A binder for this site on UPF0122 protein BN85306380, from Mycoplasmatota, faces a mixed chemical surface. The site is mostly helical, with leucines and aromatic rings alongside lysines, an arginine and acidic side chains. Covering such a surface means displacing water, which is favorable over hydrocarbon and costly around charges.

Target sequence: MDTLEKNQRLNALYSIYQDLLTEKQRLYFNAYYLDDYSLQEVATLFQVSRNAVFDQLKKTEEHLVKFEDVLKLNEQKEKRKAYLTSYFETKDTDYLIKLKEMDEI

Starting design, a minibinder of 93 residues: MKISEEYKIFFIVIRAELKERFIIKALKAKTPKEKLAVFKEALKEMEDIAKMLKEALKKVKGKDPEFEKFLEEELKELEKMAKELREAIKKLA

Here is the predicted structure of the unmutated complex.
């Protein structure tokens, strides 16, 4: 997975799971991934070492991946998008049936 | 594409987004008081959507039997979820 794809995936997971992170984890993630601060700039902003920022970002990434491994909410969102796209491309109503069935008990 | 199919997609997506959002809020809630607040909020939003579905049903009654049936099924599913939430709220209260 290249750097662009990794960042896109992490941002997608963050949009879903950010409320499950600590405030510090969100602040560091926002500064680094959303506001494009370097590791050193984040370290200066929060008055910690560059290594502490790096370690906290890695821990945050691990938490986001773990939440997705358990909950699959991003996978489900992508699957809904795929069914909708396939429906609009083919007009095959089977895709609408599959979409409805994803969320039935 | 029929207009009823566009509305079916719309309601399916809204229900999925609501469910996803409240799963996260429920997992974030650590105390019974916090869980109670989340469940009451979810119930209110489900009741608001049910009201929208009932209004849509009134507008399409007798005009589009397939769409009418879809709206009835969506309302039934939403009311089932609301019933489960009411029972959970009662246990936490």
């Amino acid at each position: 997975m290249d750097t662009l794809e990794k960042n896109q995936r992490l941002n997608a997971l963050y949009s879903i799971y950010q409320d499950l992170l600590t405030e510090k984890q969100r602040l560091y993630f926002n500064a680094y991934y959303l506001d494009d601060y370097s590791l050193q700039e984040v370290a200066t902003l929060f008055q910690v070492s560059r290594n502490a920022v790096f370690d906290q970002l890695k821990k945050t990434e691990e938490h986001l991946v773990k939440f997705e491994d358990v909950l699959k909410l991003n996978e489900q969102k992508e699957k809904r998008k795929a069914y909708l796209t396939s429906y609009f491309e083919t007009k095959d109503t089977d895709y609408l049936i599959k979409l409805k069935e994803m969320d039935e008990i | 594409m029929k207009i009823s199919e566009e509305y079916k997609i719309f309601f399916i997506v809204i229900r999925a987004e609501l469910k996803e959002r409240f799963i996260i809020k429920a997992l974030k809630a650590k105390t019974p008081k916090e869980k109670l607040a989340v469940f009451k909020e979810a119930l209110k939003e489900m009741e608001d959507i049910a009201k929208m579905l009932k209004e849509a049903l009134k507008k399409v009654k007798g005009k589009d039997p397939e769409f009418e049936k879809f709206l009835e099924e969506e309302l039934k599913e939403l009311e089932k979820m609301a019933k489960e939430l009411r029972e959970a709220i009662k246990k936490l209260a």

Nothing here is measured in a lab: the structures are predicted, and each outcome is judged by a computed score for the interface. Every round alters the incumbent, meaning the best design so far, and is compared with it.

## Round 1: position 17

Changing glutamate 17 to methionine, in the binder's first helix, is predicted to be damaging. A flexible nonpolar side chain replaces an acid, but neither design can be placed reliably on the target, so contacts offer no explanation. The starting design remains the incumbent.

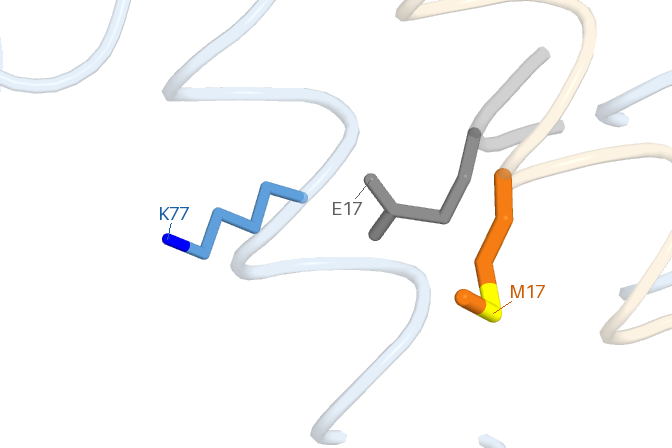
Glutamate 17 to methionine is shown with target Lys77, with the old side chain in gray, the new one in orange and the target in blue. Dashes in these pictures mark polar contacts in a single prediction; a bond that most other predictions lack is treated as absent in the text.

## Round 2: position 24

Trimming isoleucine 24 to valine, also in helix 1, gives a design that is inferior by the score, and it is dropped. Valine keeps the branched, nonpolar character with one carbon fewer. The docking is uncertain before and after, so the loss cannot be traced to a contact.

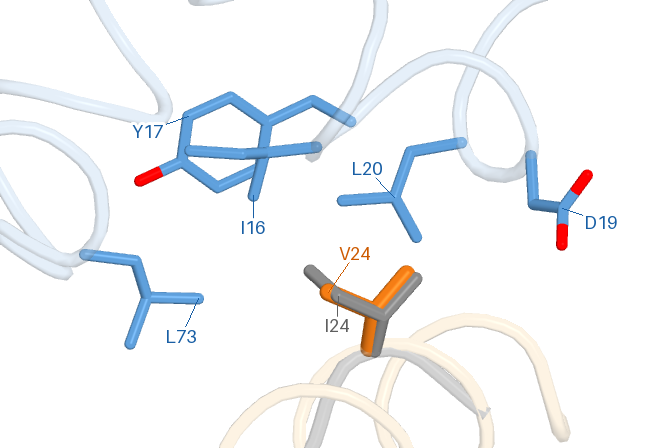
Isoleucine 24 to valine is shown with target Ile16, Tyr17, Asp19, Leu20 and Leu73.

## Round 3: position 73

In helix 3, glutamate 73 to alanine is predicted to be tolerated, with no real gain or loss. The binder still has no dependable position on the target, so the result says little about what this acid could do in a formed interface. The glutamate stays.

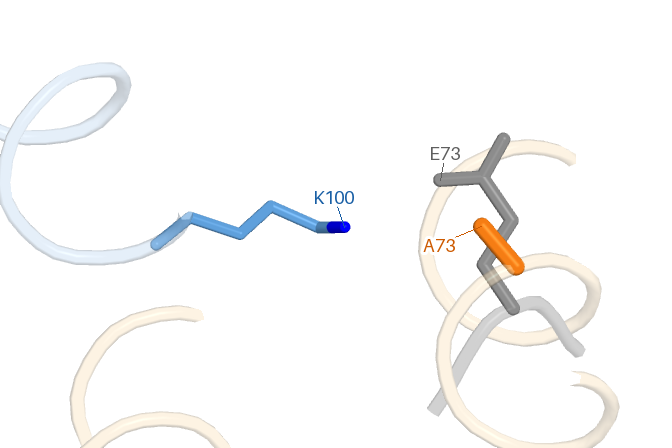
Glutamate 73 to alanine is shown with target Lys100.

## Round 4: positions 5 and 82

Glutamate 5 to aspartate in helix 1, together with alanine 82 to glutamine in helix 3, is predicted to strengthen binding greatly. Both changes are carried forward.

For the first time, the modelled complex has a well-defined arrangement. Binder Asp5 hydrogen-bonds to target Tyr87 and rests against target Leu96, while binder Gln82 has no consistent partner on the target. The shorter acid may suit this spot, but the changes arrive together and neither can take the credit alone.

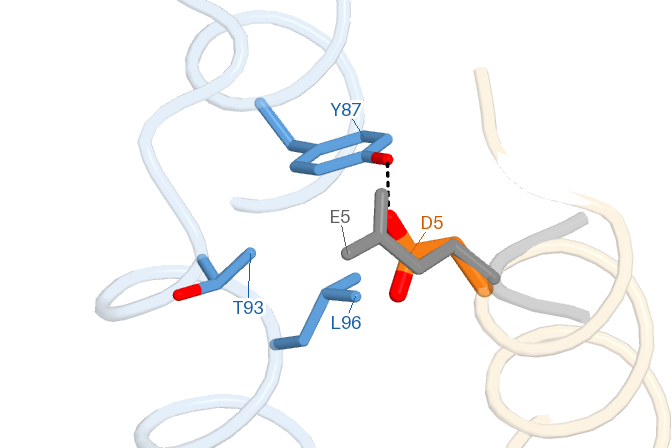
Glutamate 5 to aspartate is shown with target Tyr87, Thr93 and Leu96.

## Round 5: position 9

Changing isoleucine 9 to lysine in helix 1 is predicted to be severely damaging, and the incumbent stands. The isoleucine nestles against target Leu84, Tyr87 and Leu96, whereas the lysine variant has no reliable docking at all. The likely reason is the cost of pushing a charged amine into a hydrophobic patch.

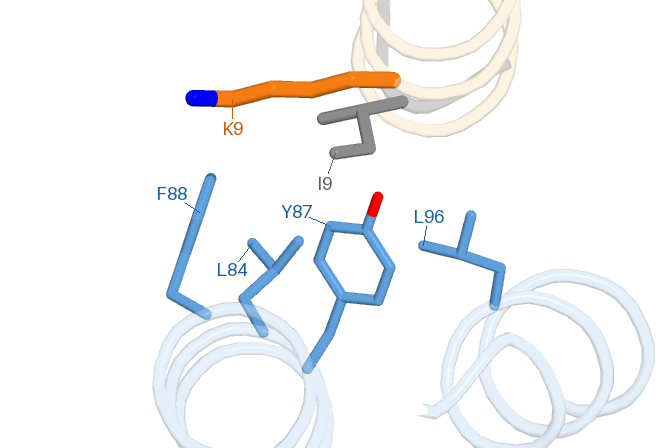
Isoleucine 9 to lysine is laid onto the earlier design's pose, with target Leu84, Tyr87, Phe88 and Leu96.

## Round 6: positions 5 and 84

Returning aspartate 5 to glutamate while changing glutamate 84 to arginine, in helix 3, is predicted to weaken binding. Neither change is kept.

Binder Glu5 retains the hydrogen bond to target Tyr87 but loses contact with target Leu96. Binder Arg84 lies against target Ile105, which the glutamate only grazes, and the salt bridge from binder Glu20 to target Lys77 disappears. Either change could be responsible. The complex still forms in the model, so it does not strictly require aspartate at binder position 5.

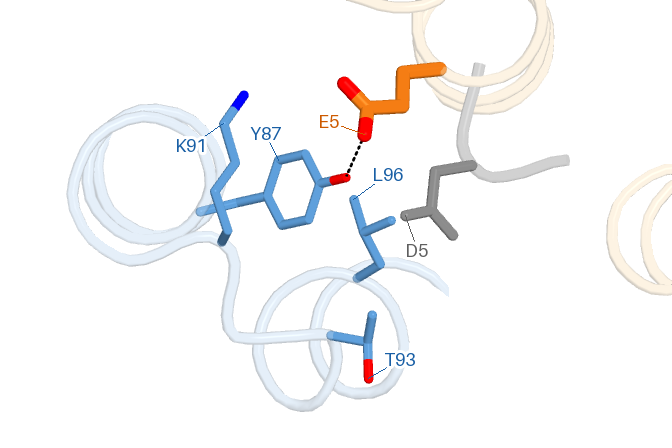
Aspartate 5 to glutamate is shown with target Tyr87, Lys91, Thr93 and Leu96.

## Round 7: position 12

Isoleucine 12 to leucine, in helix 1, is predicted to be advantageous, and this design becomes the incumbent. Both isomers sit against target Leu99 and Lys100. The new contacts lie farther along the helix, where binder Arg15 hydrogen-bonds to the backbone of target Lys100 and binder Lys19 forms a salt bridge with target Asp103. Moving the side chain's branch point may let the helix settle more favorably.

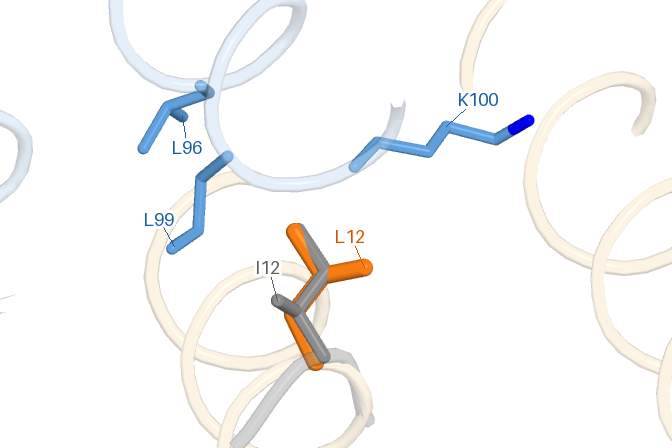
Isoleucine 12 to leucine is shown with target Leu96, Leu99 and Lys100.

## Round 8: position 6

Switching glutamate 6 to arginine in helix 1 yields a design that is superior by the score, and the change is kept. Neither side chain makes lasting contact with the target. Elsewhere, binder Arg15 moves its hydrogen bond from the backbone of target Lys100 to that of target Asp103, and binder Lys19 loses its salt bridge. These shifts do not clearly explain the gain, which may be an indirect effect of reversing the charge.

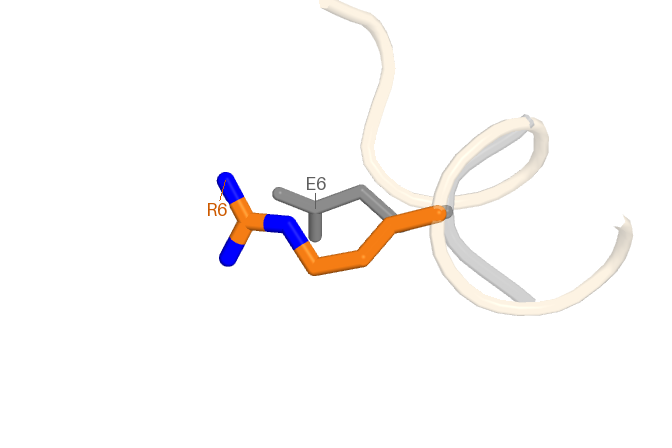
Glutamate 6 to arginine is shown with no target residue near enough to draw.

## Round 9: position 12

Leucine 12 to arginine is predicted to weaken binding sharply, so leucine stays. In the incumbent it touches target Leu99 and Lys100, but with arginine the binder's placement becomes uncertain. Since isoleucine and leucine both support a defined complex, the position probably needs a compact hydrocarbon and has trouble housing a long cation beside a target lysine.

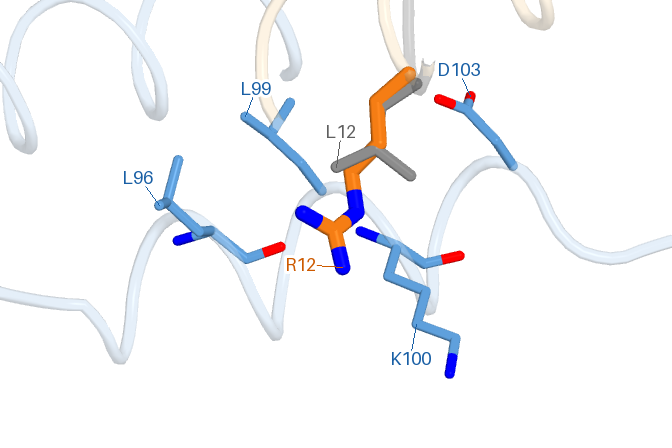
Leucine 12 to arginine is shown with target Leu96, Leu99, Lys100 and Asp103.

## Round 10: position 28

Changing lysine 28 to tyrosine, late in helix 1, is predicted to be damaging and is not adopted. The lysine only brushes target Asp19 and Leu20, while the tyrosine presses against that aspartate. A bulky ring may be a poor neighbor for a carboxylate that prefers to stay hydrated.

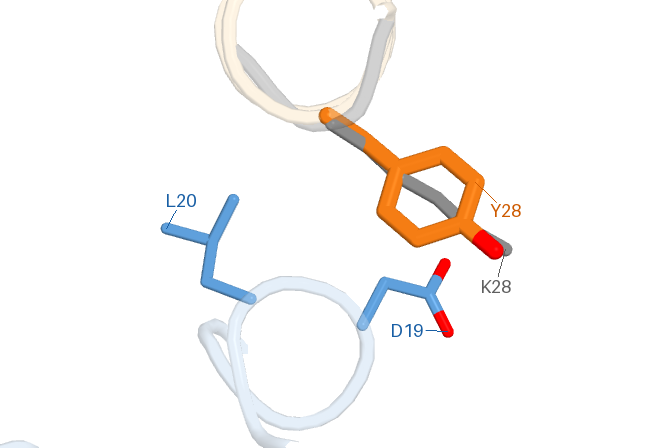
Lysine 28 to tyrosine is shown with target Asp19 and Leu20.

## Round 11: position 9

Isoleucine 9 to lysine, now in a binder carrying Leu12 and Arg6, is far inferior by the score and is discarded. The isoleucine here contacts target Phe88 as well as Leu84, Tyr87 and Leu96, and lysine again leaves the complex ill-defined. The gains elsewhere apparently cannot offset a charge in this patch.

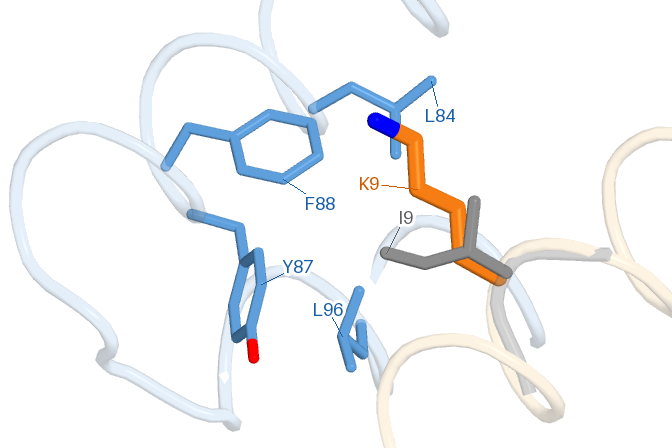
Isoleucine 9 to lysine is overlaid on the earlier design's pose, beside target Leu84, Tyr87, Phe88 and Leu96.

## Round 12: position 77

Glutamate 77 to asparagine, in helix 3, leaves predicted binding about the same, and the incumbent is retained. Both side chains hydrogen-bond to the backbone of target Ile105. Asparagine removes a close approach of like charges with target Glu104 but also gives up the packing against it, and these effects may cancel.

Meanwhile, binder Arg15 returns from the backbone of target Asp103 to that of target Lys100. Binder Lys19 trades its hydrogen bond to the backbone of target Asp103 for a salt bridge with the same residue.

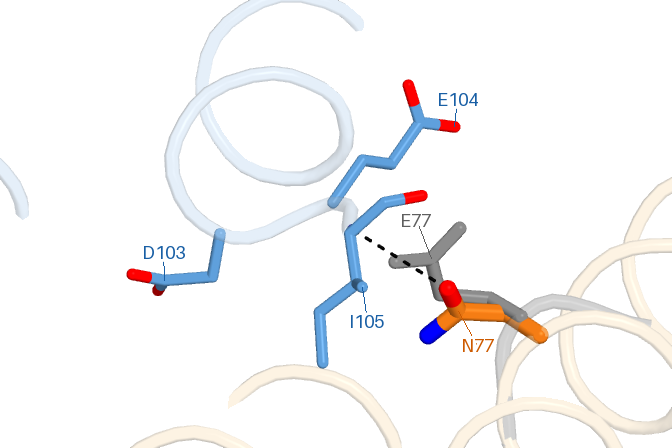
Glutamate 77 to asparagine is shown with target Asp103, Glu104 and Ile105.

## Round 13: positions 3 and 9

Isoleucine 3 to lysine plus isoleucine 9 to lysine, both in helix 1, is predicted to be highly damaging, and neither is carried forward. Binder Ile3 has no stable contact with the target, whereas Ile9 occupies the hydrophobic patch. The variant cannot be docked with confidence. Lysine at position 9 does this by itself, so the effect at position 3 remains unknown.

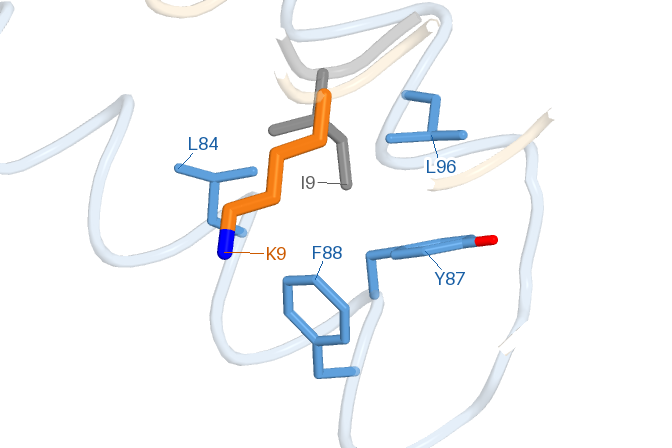
Isoleucine 9 to lysine is shown with target Leu84, Tyr87, Phe88 and Leu96.

## Round 14: position 28

Shortening lysine 28 to alanine is predicted to be tolerated, though it does not displace the incumbent. The lysine's glancing contacts give way to alanine resting on target Asp19, and binder Leu27 loses touch with target Leu20. The positive charge thus seems dispensable, which suggests that tyrosine's penalty comes from the added ring.

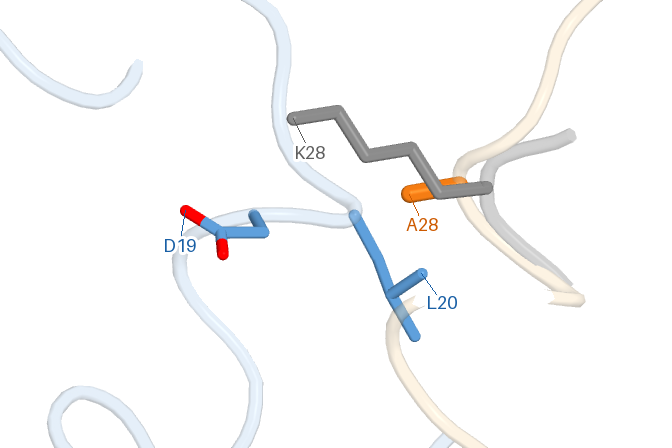
Lysine 28 to alanine is shown with target Asp19 and Leu20.

## Round 15: position 13

Enlarging valine 13 to phenylalanine in helix 1 comes out about even by the score, so valine stays. Valine scarcely reaches target Leu84, while the ring lies against target Arg80, Leu84 and Leu99. Binder Glu73 also gains packing against target Lys100. The extra contact brings no predicted benefit, perhaps because fitting the ring has a cost of its own.

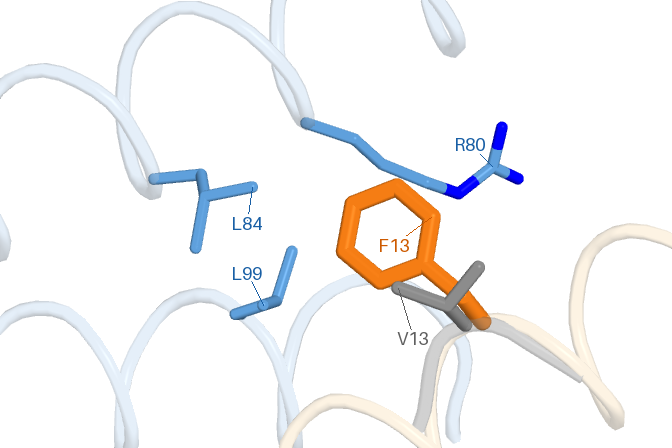
Valine 13 to phenylalanine is shown with target Arg80, Leu84 and Leu99.

## Round 16: position 73

Glutamate 73 to tyrosine is predicted to weaken binding greatly and is rejected. The glutamate forms a salt bridge with target Lys100. Tyrosine instead leans on target Lys100 and Glu104 and hydrogen-bonds to the latter, while binder Arg15 and Glu77 lose their hydrogen bonds to the target's backbone.

The lost charge pair and the disturbed bonds probably outweigh the new contacts. Alanine also removes the charge, without penalty in round 3, but that design has no settled interface to lose.

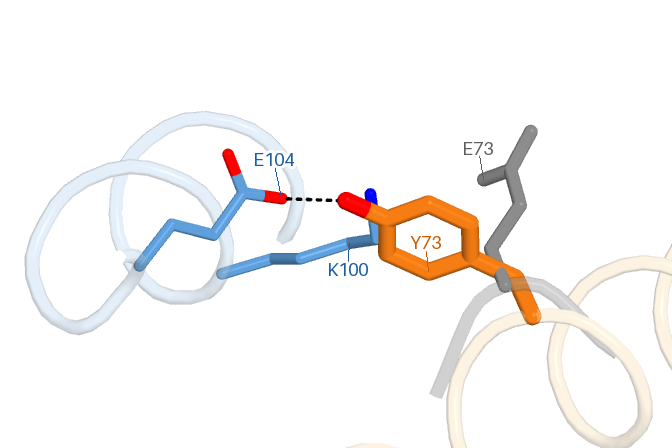
Glutamate 73 to tyrosine is shown with target Lys100 and Glu104.

## The resulting design

The best design is the one from round 8, which is far superior to the start by the score and has a confidently predicted interface. It carries glutamate 5 to aspartate, glutamate 6 to arginine, isoleucine 12 to leucine and alanine 82 to glutamine.

Final sequence: MKISDRYKIFFLVIRAELKERFIIKALKAKTPKEKLAVFKEALKEMEDIAKMLKEALKKVKGKDPEFEKFLEEELKELEKMQKELREAIKKLA

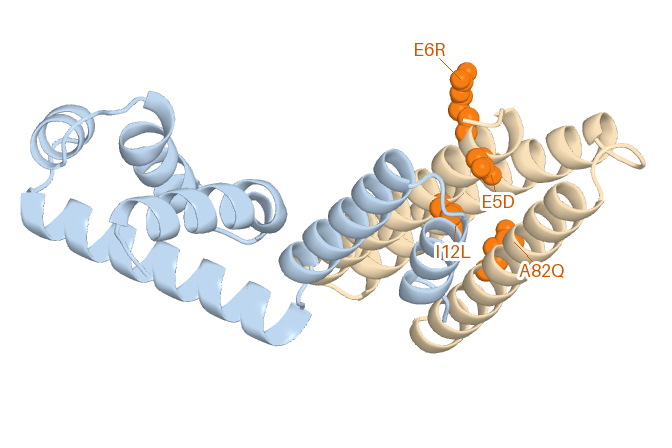
The whole final complex is shown with the target in pale blue, the binder in pale orange and the side chains that differ from the start as orange spheres.

## What this target wants

The predictions favor a nonpolar stripe along the binder's first helix. Binder Ile9 meets target Leu84, Tyr87, Phe88 and Leu96, and position 12, where leucine is preferred to isoleucine, meets target Leu99 and Lys100. Binder Ile23, Ile24 and Leu27 cover a second patch formed by target Tyr17, Leu20, Leu71 and Leu73. From helix 3, binder Phe70 and Met81 touch target Lys100 and Ile105, respectively. The case for the second patch and these helix 3 residues rests mainly on the modelled structure.

Around this core, the predictions favor matched polar groups. These include an acid at binder position 73 for target Lys100, binder Glu20 for target Lys77, and binder Asp5 for target Tyr87, although the aspartate's benefit is never isolated. Binder Arg15, Lys19 and Glu77 hydrogen-bond to the backbone at the target's C-terminal end, and asparagine serves about as well at 77. Arginine is preferred to glutamate at binder position 6 despite having no steady target partner.

The changes to avoid, by these predictions, are long positive side chains at binder positions 9 and 12 and tyrosine at 28 or 73. Added contact alone is a poor guide, since the aromatic rings tried at 13, 28 and 73 all lie against the target and none improves predicted binding.